# Nanobody variants against a DUF7716 domain-containing protein

The target is a DUF7716 domain-containing protein from Gammaproteobacteria, or possibly one domain of it.

Target sequence: MKKMQGFTNLFSTVNSHTDNDWVYTKMDKWEEEPGNAIFYLISEEEIDDLEEDDKTVENSAGELIPKSLEKENVETWLDVQTLQAIFEVIQKKVTAPDNDILIRAINHYREYDDFMEG

Starting nanobody (VHH) sequence: DVQLVESGGGLVQAGGSLRLSCAASGFTFSDNKMYWGRQAPGKGREWVSFIFSKQGFTAYASSVKGRFTISRDNAKNTLYLQMNNLKPEDTALYYCAKNEIISKKPRRSWGQGTQVTVSS

In silico complex, binder last:
Amino acid sequence: MKKMQGFTNLFSTVNSHTDNDWVYTKMDKWEEEPGNAIFYLISEEEIDDLEEDDKTVENSAGELIPKSLEKENVETWLDVQTLQAIFEVIQKKVTAPDNDILIRAINHYREYDDFMEG
Amino acid sequence: DVQLVESGGGLVQAGGSLRLSCAASGFTFSDNKMYWGRQAPGKGREWVSFIFSKQGFTAYASSVKGRFTISRDNAKNTLYLQMNNLKPEDTALYYCAKNEIISKKPRRSWGQGTQVTVSS
């Protein structure tokens, strides 16, 4: 499991990531202060291994998360490939996009299941 | 139960074209974003393209952009991948996929795959 502190670290990590892993975050922090949110990159294999070892708990949304993250109440946020596509669409329209436009693009996608085009 | 069945693979010479199909059942196809991925020999599975539930929004890996086109026919519950100007590097087992929640965990569900082999 990889911890990513802040949006800039998420962006750089996701852009270089080749596997389709899942990103978890504390949803309240993402909504309140997305630039400083904390993200966790967790593979399907990792969550399965934790479940086999009795090291998972249900979060408030009814999904299994690592027990070590129970107090943070993280939720499944987006998979890596969806994030890469969101970023790619914006990068086609905006040279060197800042974090603000990328965060808006993510929120647009999560609300509409559709891409924001710049 | 979700079922994804790929077809249309085969042997083709470099520069050639193929069209892959993915027959989908067990879910409301029109409500789901759909994915194509591939796995070359000795490598991990990589994403190729995906298409959102609304037609007209698509995304592609940089290695296939401009050569591959994803499309869907919601009336036939079928996903397509048109592959043009094929290269030996495109040789792989091609899968369609969808995201879902299984046993309270996020998952990407894949079909059995269809083999594409591009000879030089």

The site on the target has an acidic stretch, including Glu44, Asp48 and Glu51 on a helix and Glu58 and Asp79 on strands, interspersed with Trp22, Tyr24, Ile47 and Leu64. It continues across helical residues such as Gln81, Ala85 and Glu88 to a loop bearing Asp113, Asp114 and Phe115.

Residues are numbered sequentially along each chain, not by an antibody scheme. All structures and binding outcomes here are computational predictions, not observations. Each mutant is made from and compared with the current lead, initially the starting nanobody.

## Lys105 to Met

Q: What happens when the binder's Lys105, in CDR3, becomes Met?

A: Predicted binding is much weaker, so Lys stays. It forms salt bridges with target Asp48 and Glu51 while lying against Ile47 and Leu64. Met is similarly long but uncharged, which suggests that the charge matters, although the mutant cannot be placed reliably on the target.

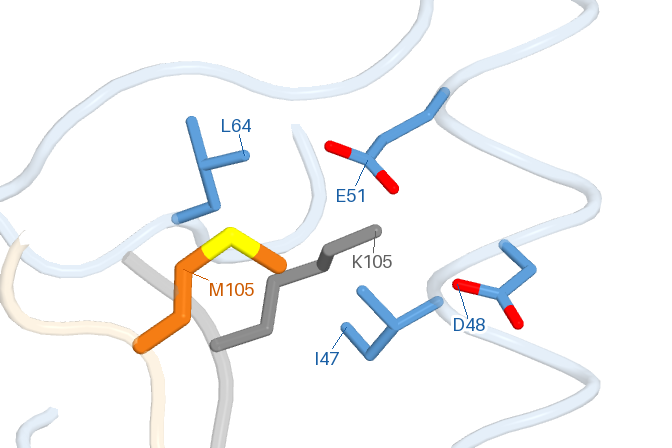
Lys105 to Met, with the old side chain in gray, the new one in orange, and target Ile47, Asp48, Glu51 and Leu64 in blue. In every panel, a dashed line is a polar contact in that particular model; the text goes by what most predictions agree on, which may be fewer bonds.

## Pro106 to Met

Q: How does changing the neighboring CDR3 residue, Pro106, to Met turn out?

A: Predicted binding is about the same, and the current lead keeps Pro. Both side chains rest on target Trp22 and Thr76, so another nonpolar group can apparently fill this spot. Elsewhere, the binder gains hydrogen bonds to target Asn20, Asp79 and Asp113 and loses one to Gln81.

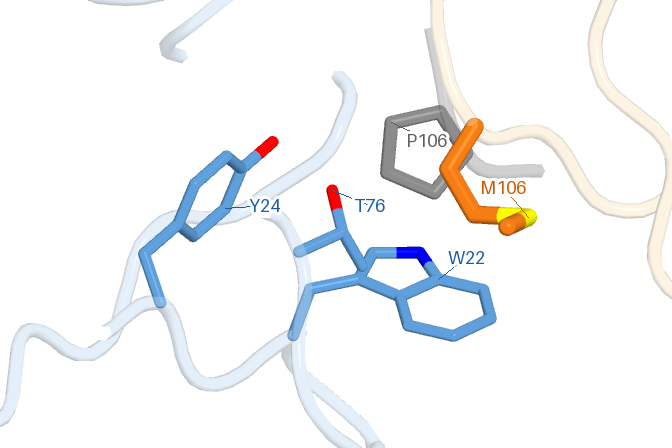
Pro106 to Met beside target Trp22, Tyr24 and Thr76.

## Arg108 to Gly

Q: What is the effect of Arg108 to Gly in CDR3?

A: The change is predicted to impair binding and is dropped. Arg touches target Asn20, makes a salt bridge with Asp79, and hydrogen-bonds to Gln81 and, through its backbone, Glu44. The mutant's placement is uncertain, but Gly can supply no side-chain contacts and may loosen the loop.

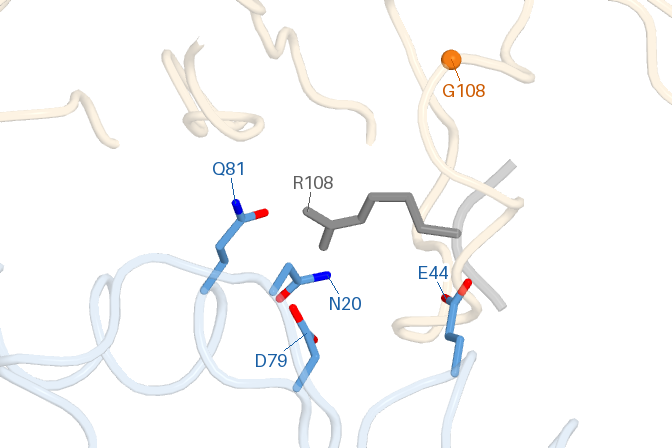
Arg108 to Gly, overlaid on the earlier design's pose, with target Asn20, Glu44, Asp79 and Gln81.

## Pro106 to Asn

Q: How does the binder fare with Pro106 changed to Asn?

A: It is a far poorer predicted binder, and Pro remains. No dependable complex emerges. Since Met is tolerated, the missing proline ring is unlikely to be the whole reason; a short, polar amide probably suits the surface of target Trp22 and Thr76 poorly.

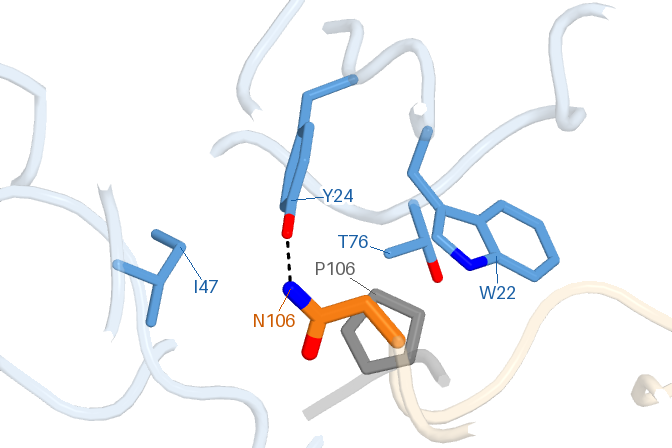
Pro106 to Asn among target Trp22, Tyr24, Ile47 and Thr76.

## Asn99 to Met

Q: What does Asn99 to Met, early in CDR3, do?

A: This mutant underperforms in silico and is set aside. Met keeps Asn's contact with target Trp22 but loses its hydrogen bond to Asp79, which may leave that carboxylate short of a partner. New framework contacts with target Ala85 and Glu88 do not appear to compensate.

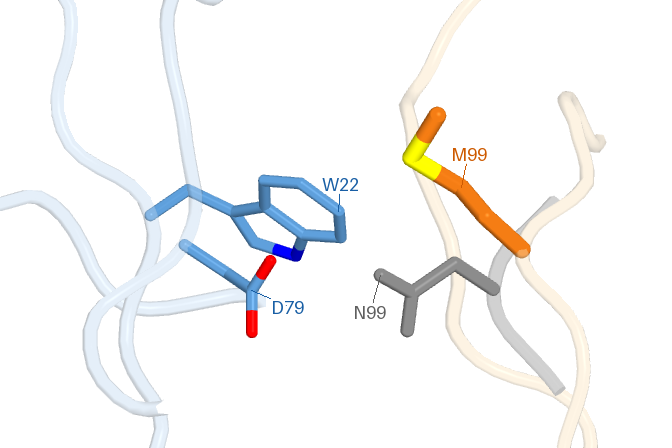
Asn99 to Met next to target Trp22 and Asp79.

## Arg108 to Tyr

Q: What follows when the binder's Arg108 becomes Tyr?

A: The mutant is expected to be a weaker binder, so the current lead stands. Tyr hydrogen-bonds to target Asn20 and Asp79 and keeps the backbone bond to Glu44, but loses the Asp79 salt bridge and the Gln81 hydrogen bond. Its rigid ring may fit this polar cluster less comfortably.

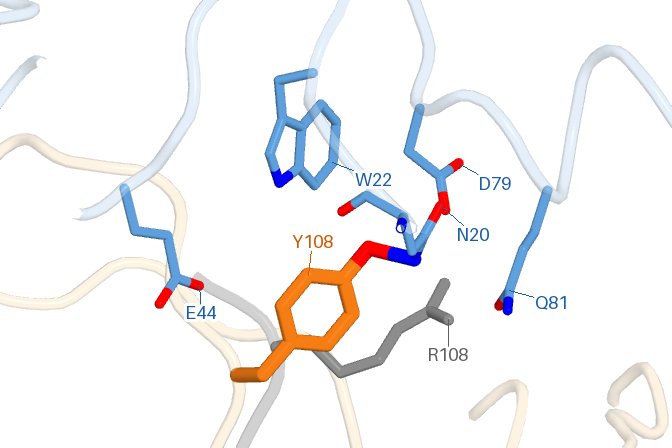
Arg108 to Tyr with target Asn20, Trp22, Glu44, Asp79 and Gln81.

## Phe50 to Gln

Q: In CDR2, what comes of changing Phe50 to Gln?

A: Predicted binding is weaker, and Phe is retained. Its ring lies against Gln81 and Ala85 on a target helix. A flexible, polar Gln plausibly covers that surface less well, though the modelled complex is too uncertain to show this.

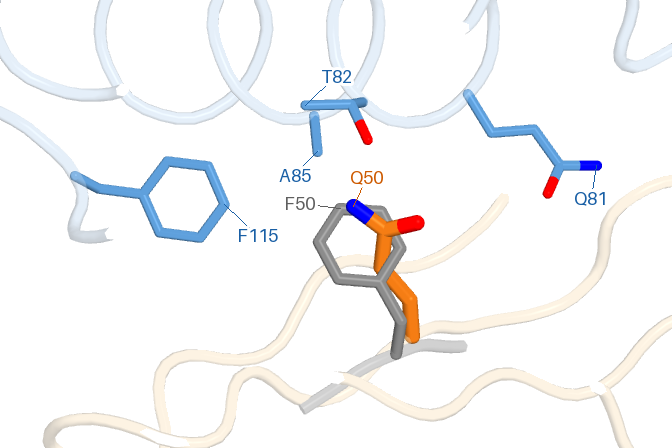
Phe50 to Gln near target Gln81, Thr82, Ala85 and Phe115.

## Lys104 to Phe

Q: How does Lys104 to Phe in CDR3 compare with the current lead?

A: It underperforms by a wide margin in silico and is discarded. Lys forms a salt bridge with target Glu58 and leans on Leu64, with which it also shares a backbone-to-backbone hydrogen bond. The mutant has no reliable binding arrangement, but Phe cannot pair with the acid, a likely cost.

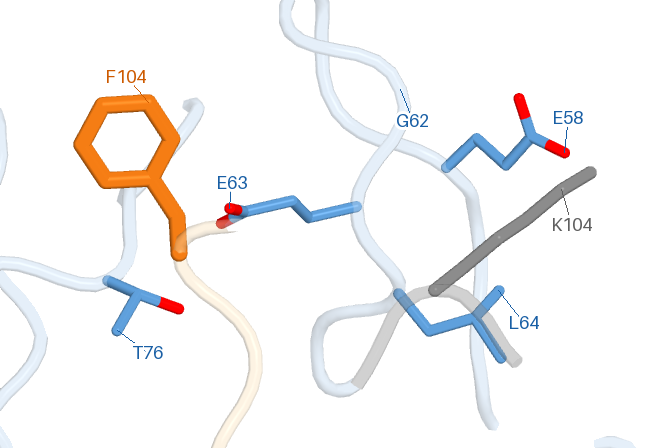
Lys104 to Phe, overlaid on the earlier design's pose, with target Glu58, Gly62, Glu63 and Leu64.

## Arg108 to Gln

Q: What happens when the binder's Arg108 becomes Gln?

A: The change is predicted to improve binding, and this mutant becomes the current lead. Gln gives up the salt bridge to target Asp79, keeps the bonds to Gln81 and Glu44, and hydrogen-bonds to Asn20. Binder Trp47 also gains contact with target Ala85, and binder Pro106 with target Tyr24.

Positive charge therefore seems dispensable here. Set beside Gly and Tyr, the result suggests a preference for a moderately sized polar group that reaches both Asn20 and Gln81 on the target.

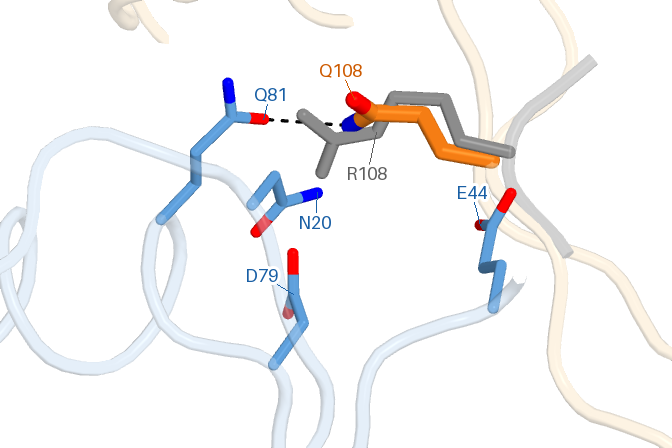
Arg108 to Gln amid target Asn20, Glu44, Asp79 and Gln81.

## Arg107 to Leu

Q: With Gln108 carried forward, what does Arg107 to Leu in CDR3 do?

A: Predicted binding is far weaker, so Arg stays. It lies along target Glu44 and forms a salt bridge with Asp48. No trustworthy structure emerges for the mutant, but a hydrocarbon side chain presumably offers these acids little.

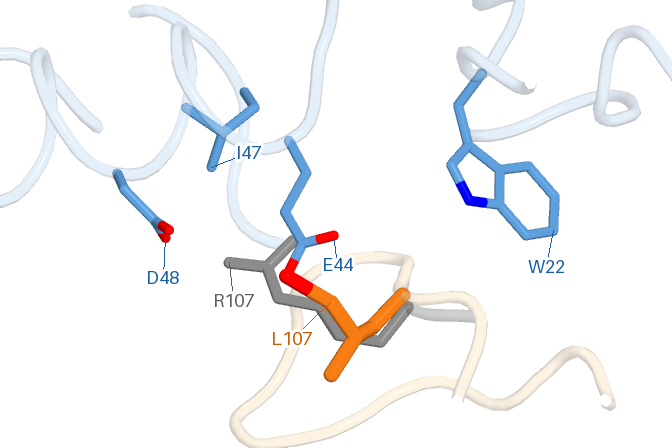
Arg107 to Leu beside target Trp22, Glu44, Ile47 and Asp48.

## Lys104 to Gly

Q: What is the result of changing the binder's Lys104 to Gly?

A: This is a much poorer predicted binder and is not kept. The backbone bond to target Leu64 survives, but the Glu58 salt bridge and the side-chain packing disappear, as do the recently gained contacts with target Ala85 and Tyr24. Backbone pairing alone seems insufficient.

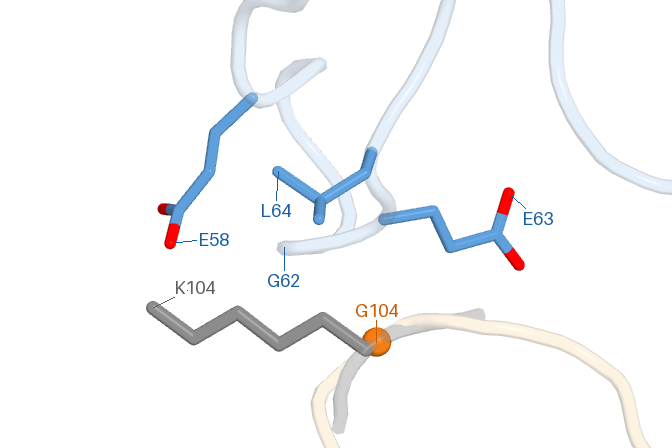
Lys104 to Gly with target Glu58, Gly62, Glu63 and Leu64.

## Lys104 to Tyr

Q: And if the binder's Lys104 becomes Tyr?

A: Predicted binding is weaker, and Lys again remains. Tyr keeps the backbone bond to target Leu64 and settles against Gly62 and Glu63, while contacts around target Gln81 and Glu88 rearrange. The new packing may explain why the penalty is smaller than with Gly, but it apparently cannot replace the salt bridge to target Glu58.

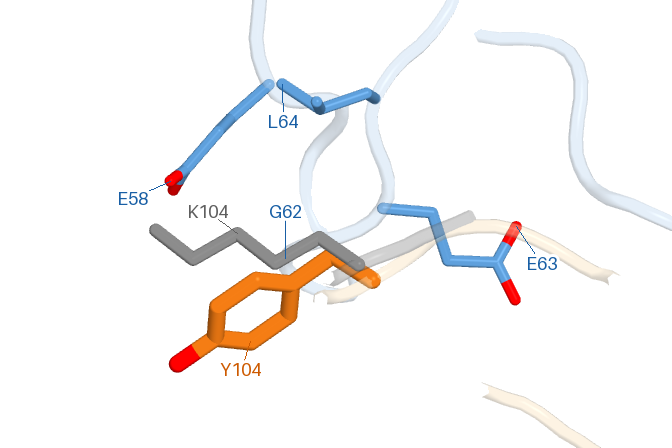
Lys104 to Tyr near target Glu58, Gly62, Glu63 and Leu64.

## Arg107 to Asn

Q: How does the binder respond to Arg107 to Asn?

A: The change is predicted to impair binding severely and is dropped. Where the mutant would sit is unclear. Asn is polar but lacks the reach and charge that Arg brings to target Glu44 and Asp48, so polarity alone is probably not enough.

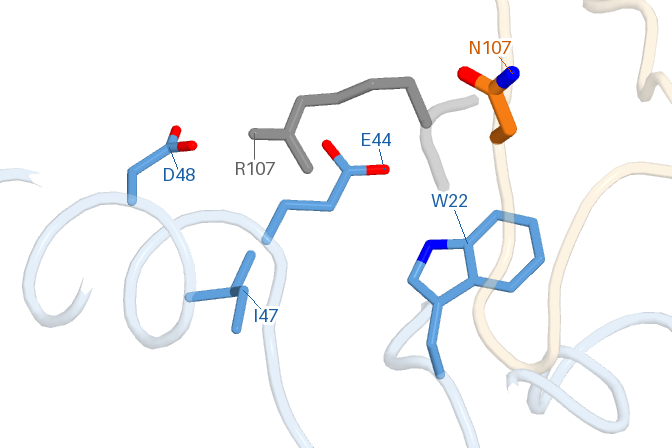
Arg107 to Asn, overlaid on the earlier design's pose, with target Trp22, Glu44, Ile47 and Asp48.

## Lys105 to Phe

Q: What does changing the binder's Lys105 to Phe bring?

A: The mutant is expected to be a weaker binder and is set aside. Phe rests against target Glu51 and Leu64 but loses the Ile47 contact and the salt bridges to Asp48 and Glu51. Its broad ring may recover part of the loss through packing, more than Met does.

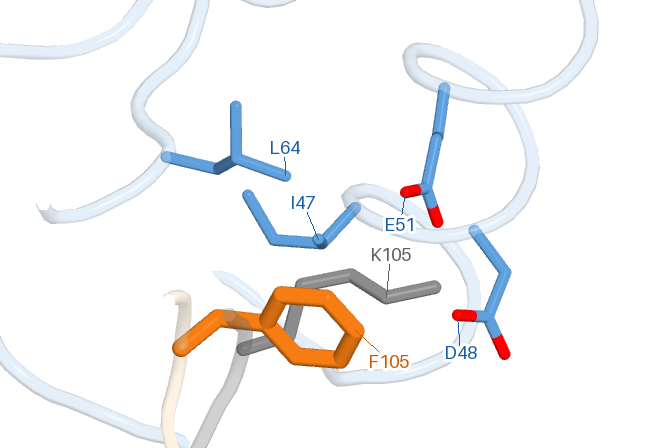
Lys105 to Phe among target Ile47, Asp48, Glu51 and Leu64.

## Lys105 to Asn

Q: What about Lys105 to Asn at the same binder position?

A: It greatly underperforms in silico, leaving the current lead unchanged. Its contacts cannot be assigned with confidence. Asn has neither a charge for target Asp48 and Glu51 nor a long carbon chain for Ile47 and Leu64, so it likely fills neither of Lys's roles.

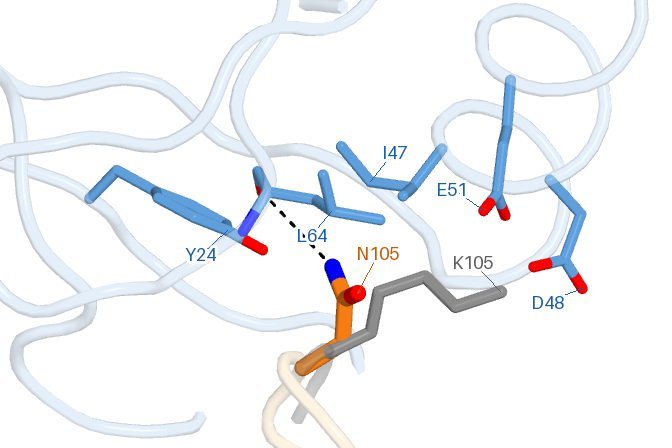
Lys105 to Asn with target Tyr24, Ile47, Asp48, Glu51 and Leu64.

## Phe57 to Tyr

Q: In CDR2, what is the effect of Phe57 to Tyr?

A: The mutant outperforms the current lead in silico and replaces it. The ring lies against target Asp114 both before and after the change, with no hydrogen bond evident for the added hydroxyl. The differences appear in the framework: binder Trp47 leaves target Gln81 and hydrogen-bonds to Glu88, the backbone of binder Tyr60 bonds to target Lys92, and binder Tyr95 bonds to target Gln81.

A more polar ring may suit the acidic loop and let the nanobody settle differently, but the local contacts do not explain the gain.

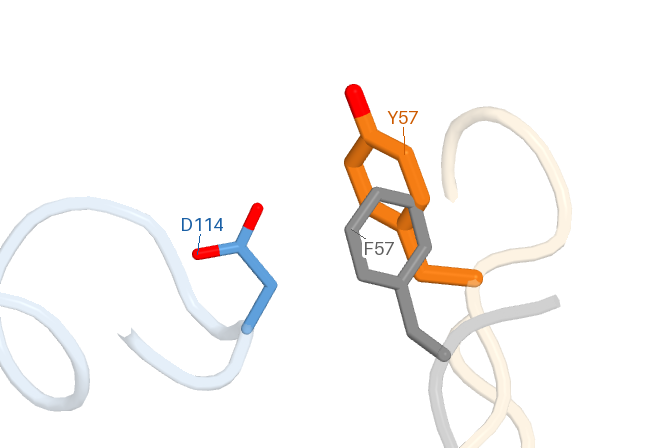
Phe57 to Tyr beside target Asp114.

## Glu100 to Val

Q: With Tyr57 and Gln108 in place, what does Glu100 to Val in CDR3 do?

A: Predicted binding is much weaker, so Glu stays. Neither residue touches the target consistently, yet contacts with target Glu63, Lys92 and Tyr109 are lost elsewhere. Glu100 may help shape CDR3, though direct contacts cannot account for the result.

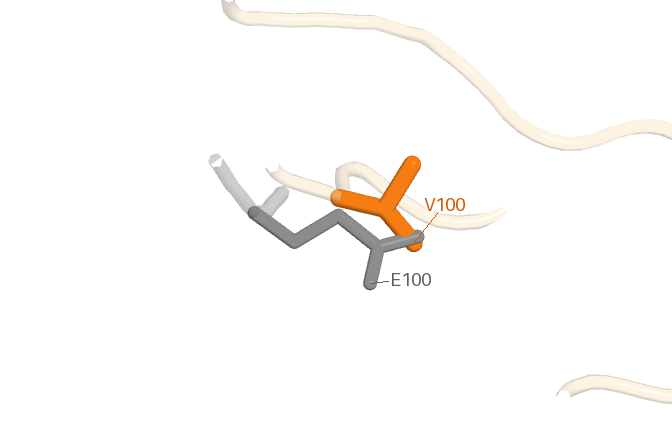
Glu100 to Val, with no target residue near enough to draw.

## Ser103 to Asp

Q: How does Ser103 to Asp, also in CDR3, turn out?

A: Predicted binding is essentially unchanged, and the current lead keeps Ser. Either residue only grazes target Leu64. Such marginal contact may be why an added negative charge is tolerated despite the acidic site.

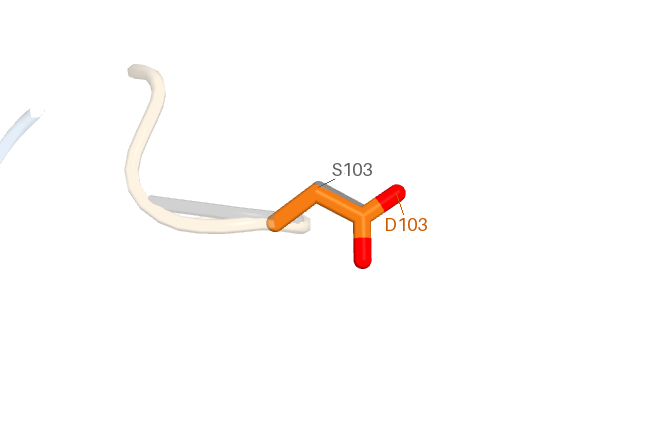
Ser103 to Asp, with no target residue close enough to show.

## Arg107 to Asn alongside Tyr57

Q: What does Arg107 to Asn do in a binder that now carries Tyr57?

A: It again gives a far poorer predicted binder and is not adopted. Asn just brushes target Glu44, and the Asp48 salt bridge is gone. The nanobody shifts, losing contacts with target Glu88 and Tyr109, which suggests that Arg107 helps hold the wider interface in position.

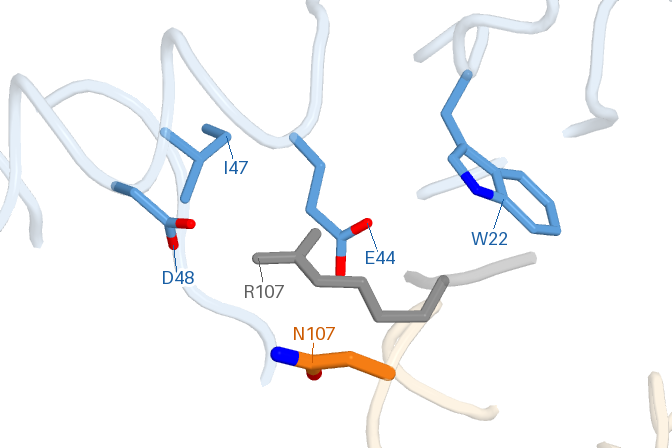
Arg107 to Asn near target Trp22, Glu44, Ile47 and Asp48.

## The final design

The best design in the series combines Arg108 to Gln with Phe57 to Tyr. It is expected to be a much stronger binder than the start, and its interface is modelled with moderate confidence.

Final sequence: DVQLVESGGGLVQAGGSLRLSCAASGFTFSDNKMYWGRQAPGKGREWVSFIFSKQGYTAYASSVKGRFTISRDNAKNTLYLQMNNLKPEDTALYYCAKNEIISKKPRQSWGQGTQVTVSS

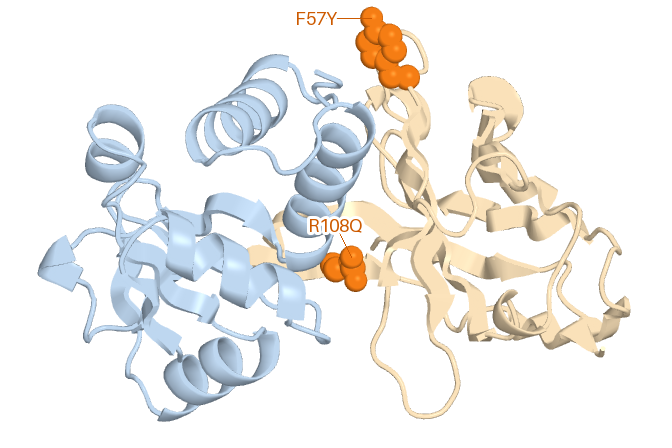
The whole final complex, with the target in pale blue, the binder in pale orange, and the changed side chains, Tyr57 and Gln108, as orange spheres.

## What this target wants from a binder

Above all, the predictions favor long, positively charged CDR3 side chains facing the target's acids: Lys104 for target Glu58, Lys105 for target Asp48 and Glu51, and Arg107 for target Asp48. Every neutral replacement tried at these positions weakens predicted binding, whether small, polar, aliphatic or aromatic.

Nearby, they favor neutral amides, with binder Gln108 bonding to target Asn20 and Gln81, and binder Asn99 to target Asp79. Binder position 106 suits a nonpolar residue, Pro or Met, against target Trp22 and Thr76.

In CDR2, the favored side chains are aromatic: Phe50 against target Ala85 and Phe115, and Tyr57 against target Asp114. Binder Lys33, Trp47 and Phe52 also contribute to the modelled interface, though no mutant tests them.

The predictions argue against removing the charges at binder positions 104, 105 and 107, putting an amide at 50 or 106, or using Met at 99 or Gly or Tyr at 108. They also favor keeping Glu100 over Val, even though it makes no steady contact with the target.